The binder covers a mixed surface on its target, a YopX protein domain-containing protein. A helix and the neighboring loops present hydrophobic side chains edged with aspartates, while a very acidic tail, dotted with aromatic residues, lies alongside.

Target sequence: MQAGKYYVGDLCYVLNDRWDEVCDLIIVDHKCLDGEFELKDGTRFAIYGTKWGDGVYRDQHGNGYPVDSGSIGCVLVEDITEGELDDGLGNIFDFKESFTTDSDDGIIQIGDVEIDTRGESDDEEDYDEYFDEEE

The starting design, a 67-residue minibinder with four helices: NREELKREAKKLAEILKKTDDSKEIYRTVIKVKVILRKLGLIDSMKKYYGVDDWQEQKEIAINIVLN

Co-folded model of the target and the binder:
Amino acid sequence: MQAGKYYVGDLCYVLNDRWDEVCDLIIVDHKCLDGEFELKDGTRFAIYGTKWGDGVYRDQHGNGYPVDSGSIGCVLVEDITEGELDDGLGNIFDFKESFTTDSDDGIIQIGDVEIDTRGESDDEEDYDEYFDEEE
Amino acid sequence: NREELKREAKKLAEILKKTDDSKEIYRTVIKVKVILRKLGLIDSMKKYYGVDDWQEQKEIAINIVLN
């Protein structure tokens, strides 16, 4: 991946406007592929499945990564449509040099950021609401 | 805007009832999840934790939104 300022986390919020194309690239039968991909507009992203699917995972610095797509990846902040970055649940890093991405047994490596998805997922702190309460 | 999100989620859940294709299930369930999080329904999101089967995720989405 080229040097630059990246969003790291679940991509389904920051690539929501292009999620159909992401799925066309990564889904084979009942599985999501891992690796680096390129959208038609030239946007590159990396994506890796977590060990336990959805949940909240952490990197080596204690940053949180809520996951709703069963995956964690990265994309340049400049390639994110205006407004969608604010919906992102992950974190922003500035990679000064080109970097590699990989996953090994649920340990996701994005440059020098390591997200261990092998452990028990943390719960999010929040309040109960029901979808139909305002009907 | 909240009401618009609810209408869209209901539309997506109705589509899910008619969908058996795995790619379309995964894609559409995630669109529902995005809306649920925007509505602040975090305990509903936790129902997906540990559920790897996309058919089960489809039923969870339908149940949250339409039931």
């Amino acid at each position: 991946m080229q040097a630059g300022k990246y969003y790291v986390g679940d991509l389904c919020y920051v690539l929501n406007d292009r999620w159909d194309e992401v799925c066309d690239l990564i889904i084979v039968d009942h599985k999501c592929l891992d690796g680096e991909f390129e959208l038609k507009d030239g946007t590159r992203f990396a994506i890796y499945g977590t060990k336990w699917g959805d949940g909240v995972y952490r990197d080596q610095h204690g940053n949180g990564y809520p996951v709703d797509s069963g995956s964690i990846g990265c994309v340049l902040v400049e390639d994110i449509t205006e407004g969608e970055l604010d919906d992102g649940l992950g974190n922003i890093f500035d990679f000064k040099e080109s970097f590699t991405t990989d996953s090994d047994d649920g340990i996701i490596q994005i440059g020098d950021v390591e997200i261990d998805t092998r452990g028990e997922s943390d719960d999010e702190e929040d309040y109960d609401e029901y979808f139909d309460e305002e009907e | 805007n909240r009401e618009e999100l609810k209408r869209e989620a209901k539309k997506l859940a109705e589509i899910l009832k008619k969908t058996d294709d795995s790619k379309e299930i995964y894609r559409t369930v995630i669109k529902v999840k995005v809306i649920l999080r925007k509505l602040g329904l975090i305990d509903s999101m936790k129902k997906y934790y540990g559920v790897d089967d996309w058919q089960e995720q489809k039923e969870i989405a339908i149940n949250i939104v339409l039931n």

Every structure and outcome here is computed, and none has been confirmed by experiment.

Binder helix 2 lies across the body of the target, setting Y26 and I30 against the hydrophobic patch around target W19 and pairing lysines and arginines with nearby aspartates. Helix 1 meets the tail around target F131. Each step makes one mutation in the reference, meaning the best design so far, and only an improvement is carried forward.

The first step is Y48F in binder helix 3, where the tyrosine just grazes target D54. The predicted consequence is stronger binding, and F48 enters the reference. Phenylalanine grazes the same aspartate, so the contacts don't explain the gain. The hydroxyl may have been giving up water without finding a good partner.

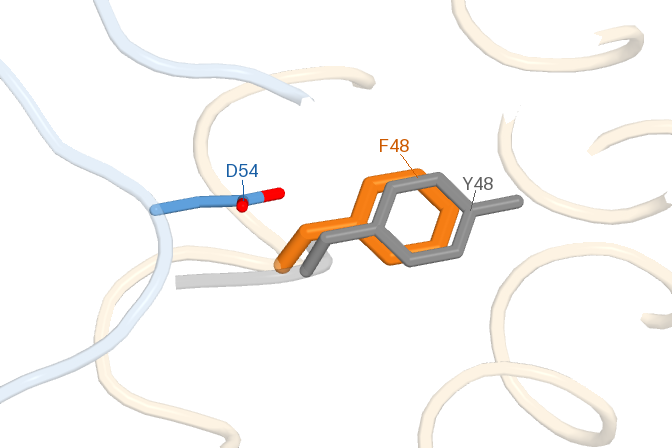
Y48F beside target D54, with the old side chain in gray, the new one in orange and target residues in blue. Dashes in these pictures mark polar contacts in a single prediction; the text goes by what most predictions agree on, which may be fewer bonds.

L41A shortens a binder loop leucine that rests against target E129 and F131. The variant is modelled to be as good a binder as the reference, which stays unchanged. Alanine makes no lasting contact, and binder K6 and A9 let go of target F131, suggesting that this hold on the tail is worth little.

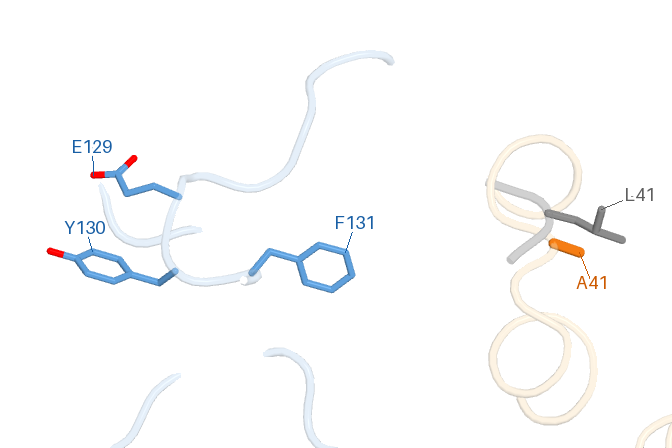
L41A with target E129, Y130 and F131.

R2E reverses the charge of a helix 1 arginine that forms a salt bridge with target E129. The mutation is expected to leave the binder equally potent, so R2 stays. Glutamate finds no regular partner. An exposed bridge to a probably mobile tail may be cheap to lose.

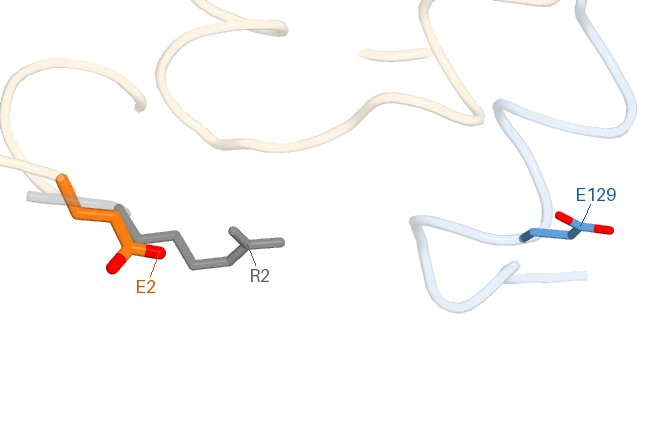
R2E with target E129.

Y26M replaces a helix 2 tyrosine that nestles among target W19, C23, I27 and C32 and hydrogen bonds to the backbone of target S69. Versus the reference, it is predicted to bind worse and is dropped. Methionine reaches only target I27 and H30, and binder W54 also loses much of its packing. The flexible side chain probably cannot fill the patch as the ring does, and it has no hydroxyl for the hydrogen bond.

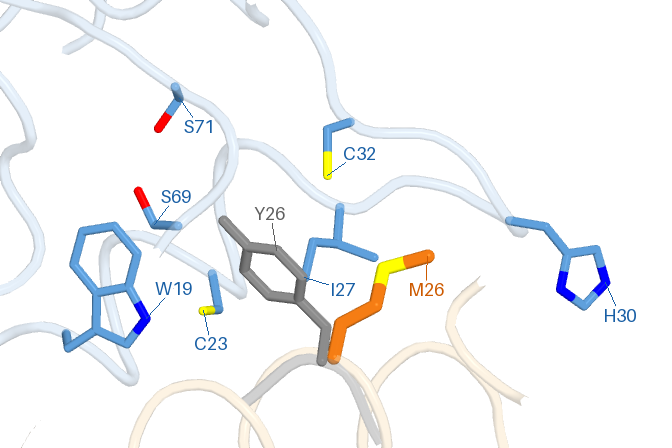
Y26M among target W19, C23, I27, H30, C32 and S69.

K10R swaps one positive residue for another in helix 1, where the lysine lies against target F131 and pairs with target D132. The computed result is preserved binding, and K10 remains. Arginine holds neither contact, another hint that this end of the tail contributes little.

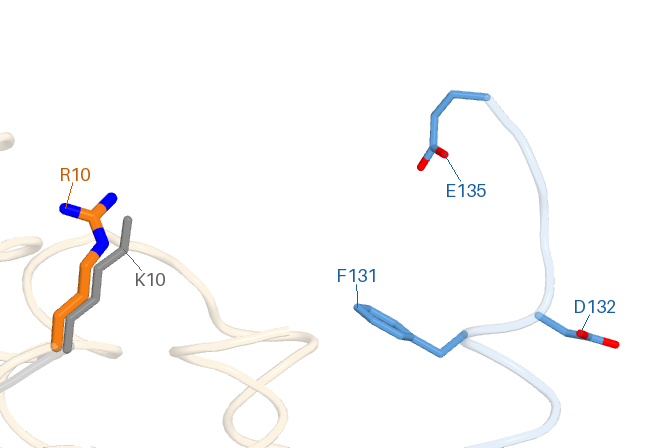
K10R near target F131, D132 and E135.

I42Y puts a ring in helix 3, in place of an isoleucine touching target E124 and D126. In the prediction, this variant is as good a binder as the reference, so it is not kept. Tyrosine settles on no target residue. Hydrophobic contact with acidic side chains probably offered little to begin with.

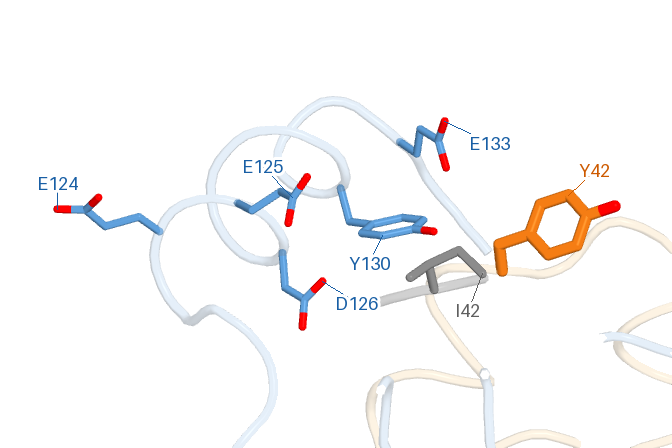
I42Y near target E124, E125, D126 and Y130.

M45L changes a helix 3 methionine that leans on target D68. The prediction is that it renders the binder more potent, and L45 joins F48 in the reference. Leucine only brushes the aspartate, so added contact is not the explanation. Being less flexible and well suited to helices, it may steady the binder's own packing.

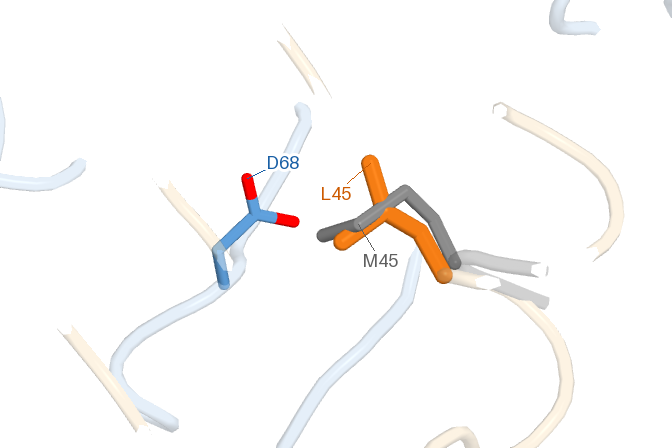
M45L beside target D68.

Y49A removes a binder loop tyrosine that covers target D54 and G55 and hydrogen bonds to target E124. Against the reference, it binds worse in the model, so Y49 stays. Alanine keeps just a faint touch on target D54. Glycine leaves the target backbone exposed, and a flat ring likely covers that surface in a way a methyl group cannot.

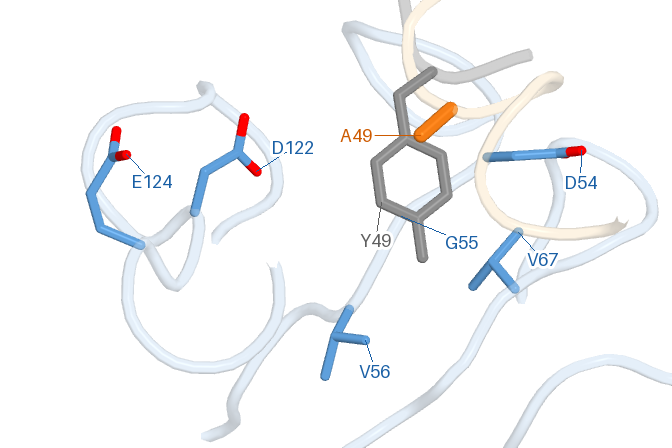
Y49A with target D54, G55, V56 and E124.

D52L replaces a binder loop aspartate that has no consistent contact with the target. The modelled consequence is strengthened binding, and the reference now carries F48, L45 and L52. Leucine settles against target W52. The likely benefit is new hydrophobic contact with the tryptophan, perhaps helped by removing a negative charge near an acidic target.

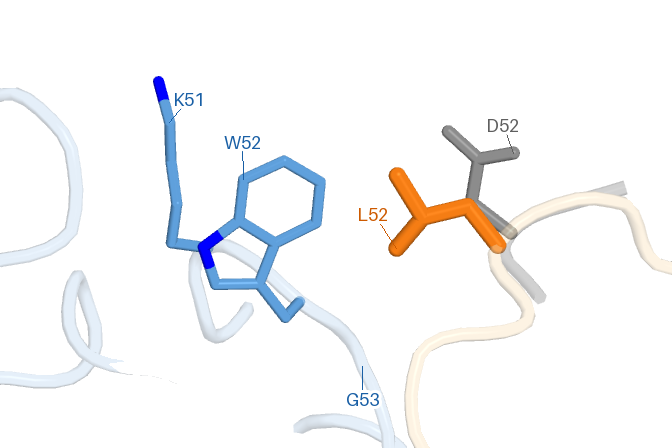
D52L beside target K51, W52 and G53.

L52V shortens the leucine that now touches target W52. The valine variant is predicted to be as good a binder as the reference, which keeps L52. Valine also reaches the tryptophan, so hydrophobic character seems to matter more here than exact shape.

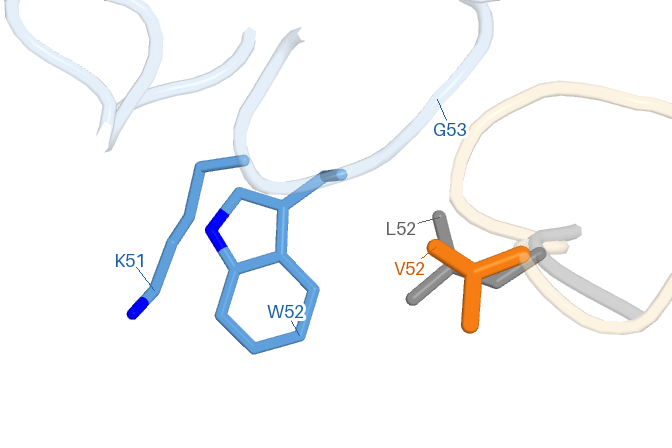
L52V beside target K51, W52 and G53.

K47I exchanges a helix 3 lysine that lies along target Y127. It is expected to leave potency where it was and is set aside. Isoleucine has no stable target contact, so the lysine's contact with the tail appears dispensable.

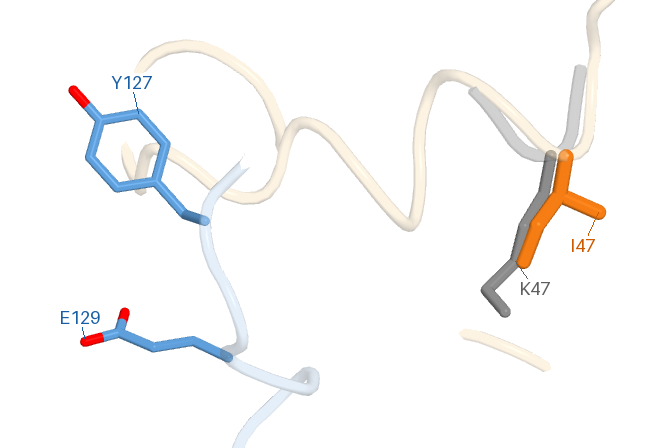
K47I near target Y127 and E129.

I64W enlarges a helix 4 isoleucine that only skims target F131. Versus the reference, it is predicted to bind far worse, and I64 stays. Tryptophan gains no lasting contact, and binder K6, A9 and K10 come away from target F131. R2E loses those same contacts without penalty, so they don't account for the drop. The bulky ring may instead disturb how the binder's helices fit together.

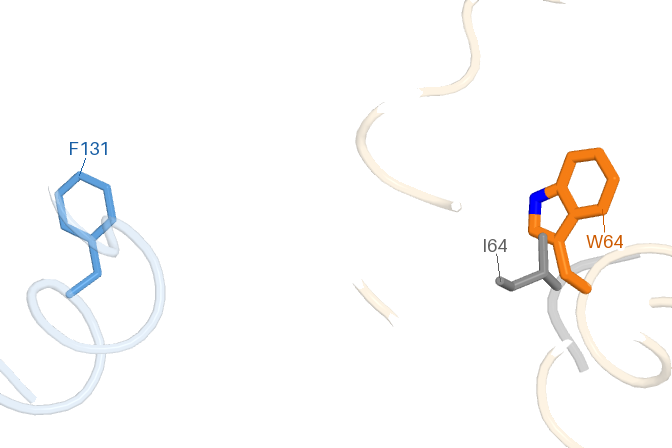
I64W with target F131.

L41R puts a positive charge in place of the binder loop leucine that rests on target F131. The predicted effect is unchanged binding, and the reference keeps leucine. Arginine finds no steady partner despite the nearby acids. Helix 1 slips off target F131 while binder R2 pairs with target E135, consistent with a tail that can rearrange at little cost.

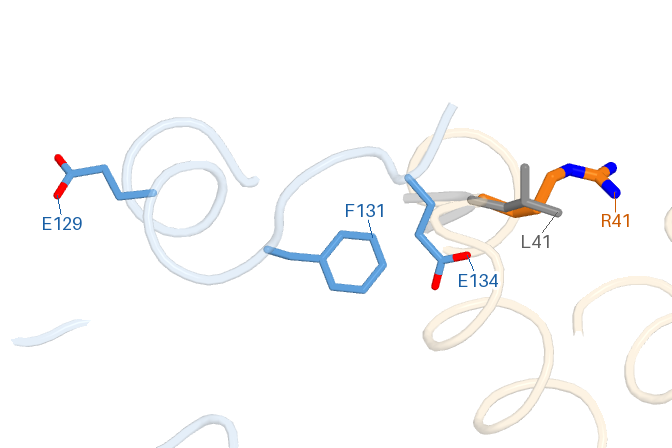
L41R near target E129, F131 and E134.

W54F shrinks a helix 4 tryptophan that spans target I27, H30, K31 and C32. The variant is computed to be as good a binder as the reference, so W54 remains. Phenylalanine still meets target I27 and H30, which may be the useful part of this contact.

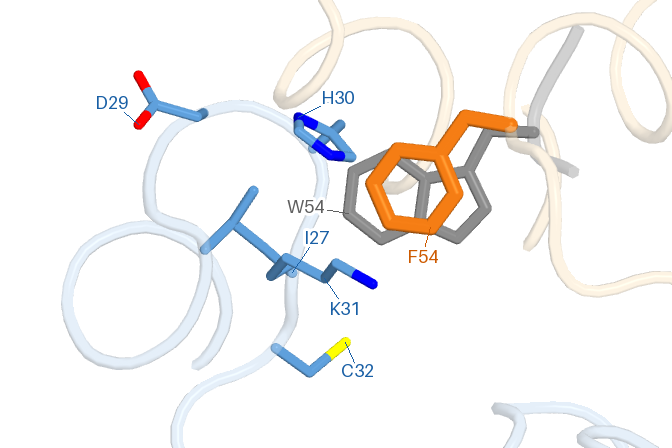
W54F with target I27, H30, K31 and C32.

R27P replaces a helix 2 arginine that forms salt bridges with target D20 and D24. By prediction, it leaves the binder equally potent, and it is not adopted. Proline sits against target C23 and I27, while the arginine's bridges disappear along with the one from binder K23 to target D24. New hydrophobic contact may offset those losses, though proline usually strains a helix and the result deserves caution.

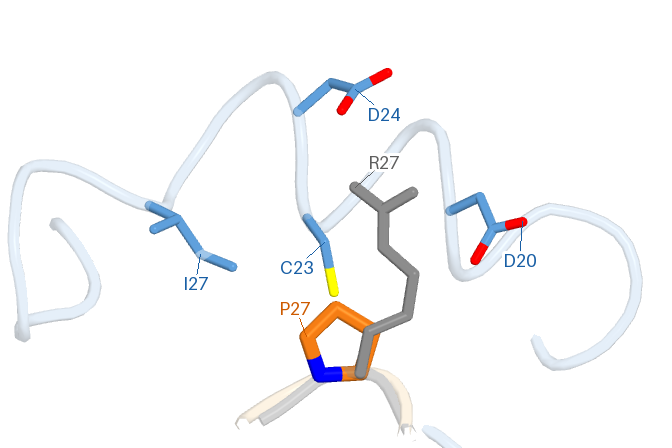
R27P with target D20, C23, D24 and I27.

L41N returns to the binder leucine on target F131, this time with a small polar residue. Compared with the reference, it binds equally well in the model, and L41 stays. Asparagine makes no persistent contact, and helix 1 again releases target F131. With alanine, arginine and asparagine all tolerated, this position seems to ask for little.

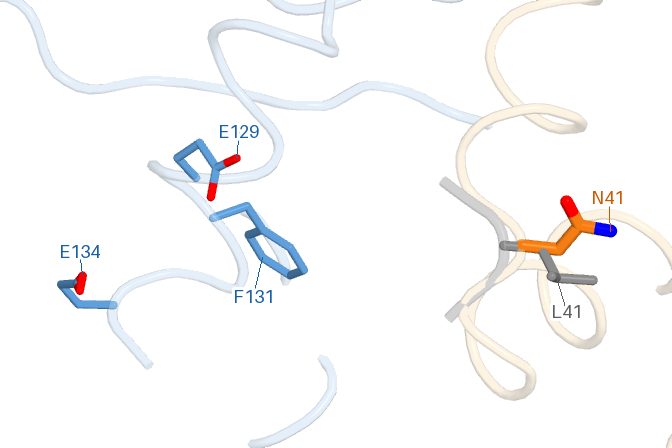
L41N near target E129, F131 and E134.

R27K keeps the charge of the binder arginine that pairs with target D20 and D24. The computed consequence is preserved binding, leaving the reference as it is. Lysine bridges to target D24 and touches target D20 and C23, while binder K31 loses its bridge to target D20. Since proline is also tolerated, no particular salt bridge from this position appears essential.

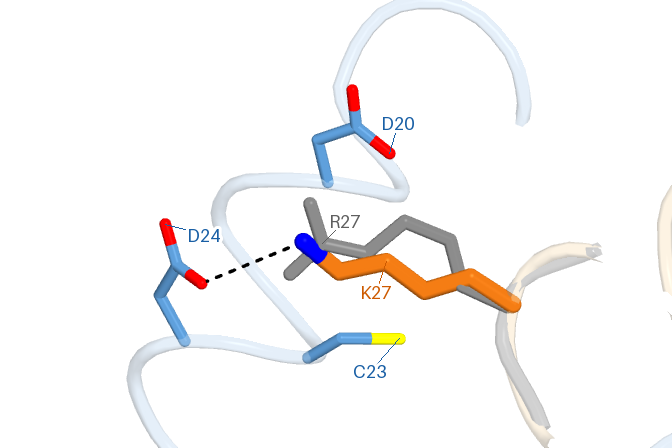
R27K with target D20, C23 and D24.

I42V trims the helix 3 isoleucine, which in the current reference only brushes target E129. The variant is predicted to be as good a binder as the reference and is not carried forward. Valine touches target E124 instead. As with tyrosine here, shifting contact with the acidic tail seems to make little difference.

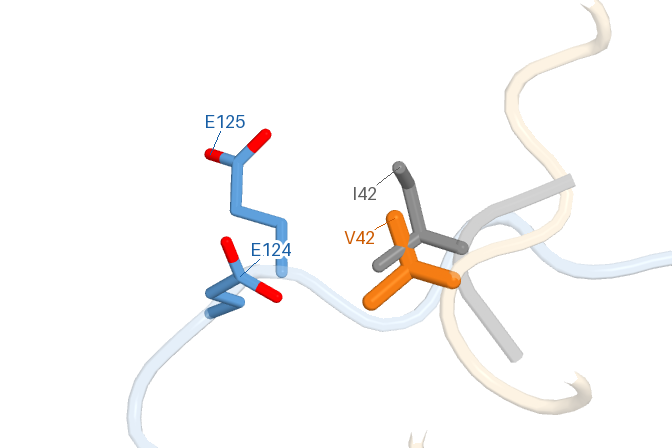
I42V near target E124 and E125.

The best design of the series carries Y48F, M45L and D52L, and is predicted to bind far better than the start, with a confidently modelled interface.

Final sequence: NREELKREAKKLAEILKKTDDSKEIYRTVIKVKVILRKLGLIDSLKKFYGVLDWQEQKEIAINIVLN

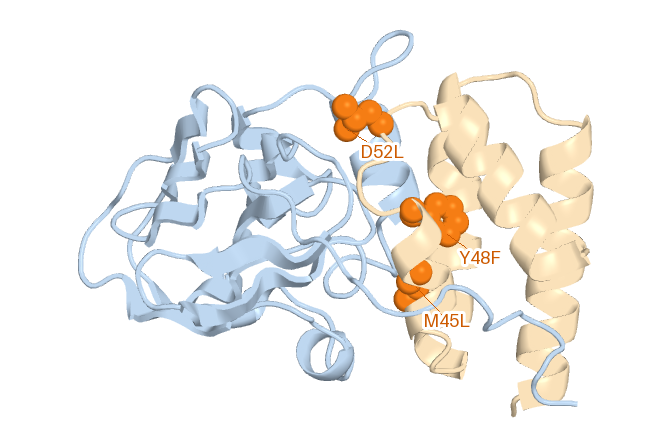
The final complex, with the target in pale blue, the binder in pale orange and the side chains changed by M45L, Y48F and D52L as orange spheres.

So what does this target want? The predictions favor aromatic and hydrophobic contact with its folded body. Binder position 26 does better with tyrosine than methionine in the patch formed by target W19, C23, I27 and C32, and position 49 does better with tyrosine than alanine over target D54 and G55. Binder position 52 favors leucine or valine against target W52, while position 54 accepts tryptophan or phenylalanine against target I27 and H30. In helix 3, leucine at 45 and phenylalanine at 48 are preferred even though they hardly touch the target.

Positive side chains on helix 2 complement the target's aspartates in the models, but position 27 can do without its charge, and the others are not mutated here. Binder positions 2, 10, 41, 42 and 47 face the acidic tail and tolerate every replacement tried, with no predicted gain. The changes to avoid, by these predictions, are taking the rings away from binder positions 26 and 49 and putting a residue as bulky as tryptophan at 64.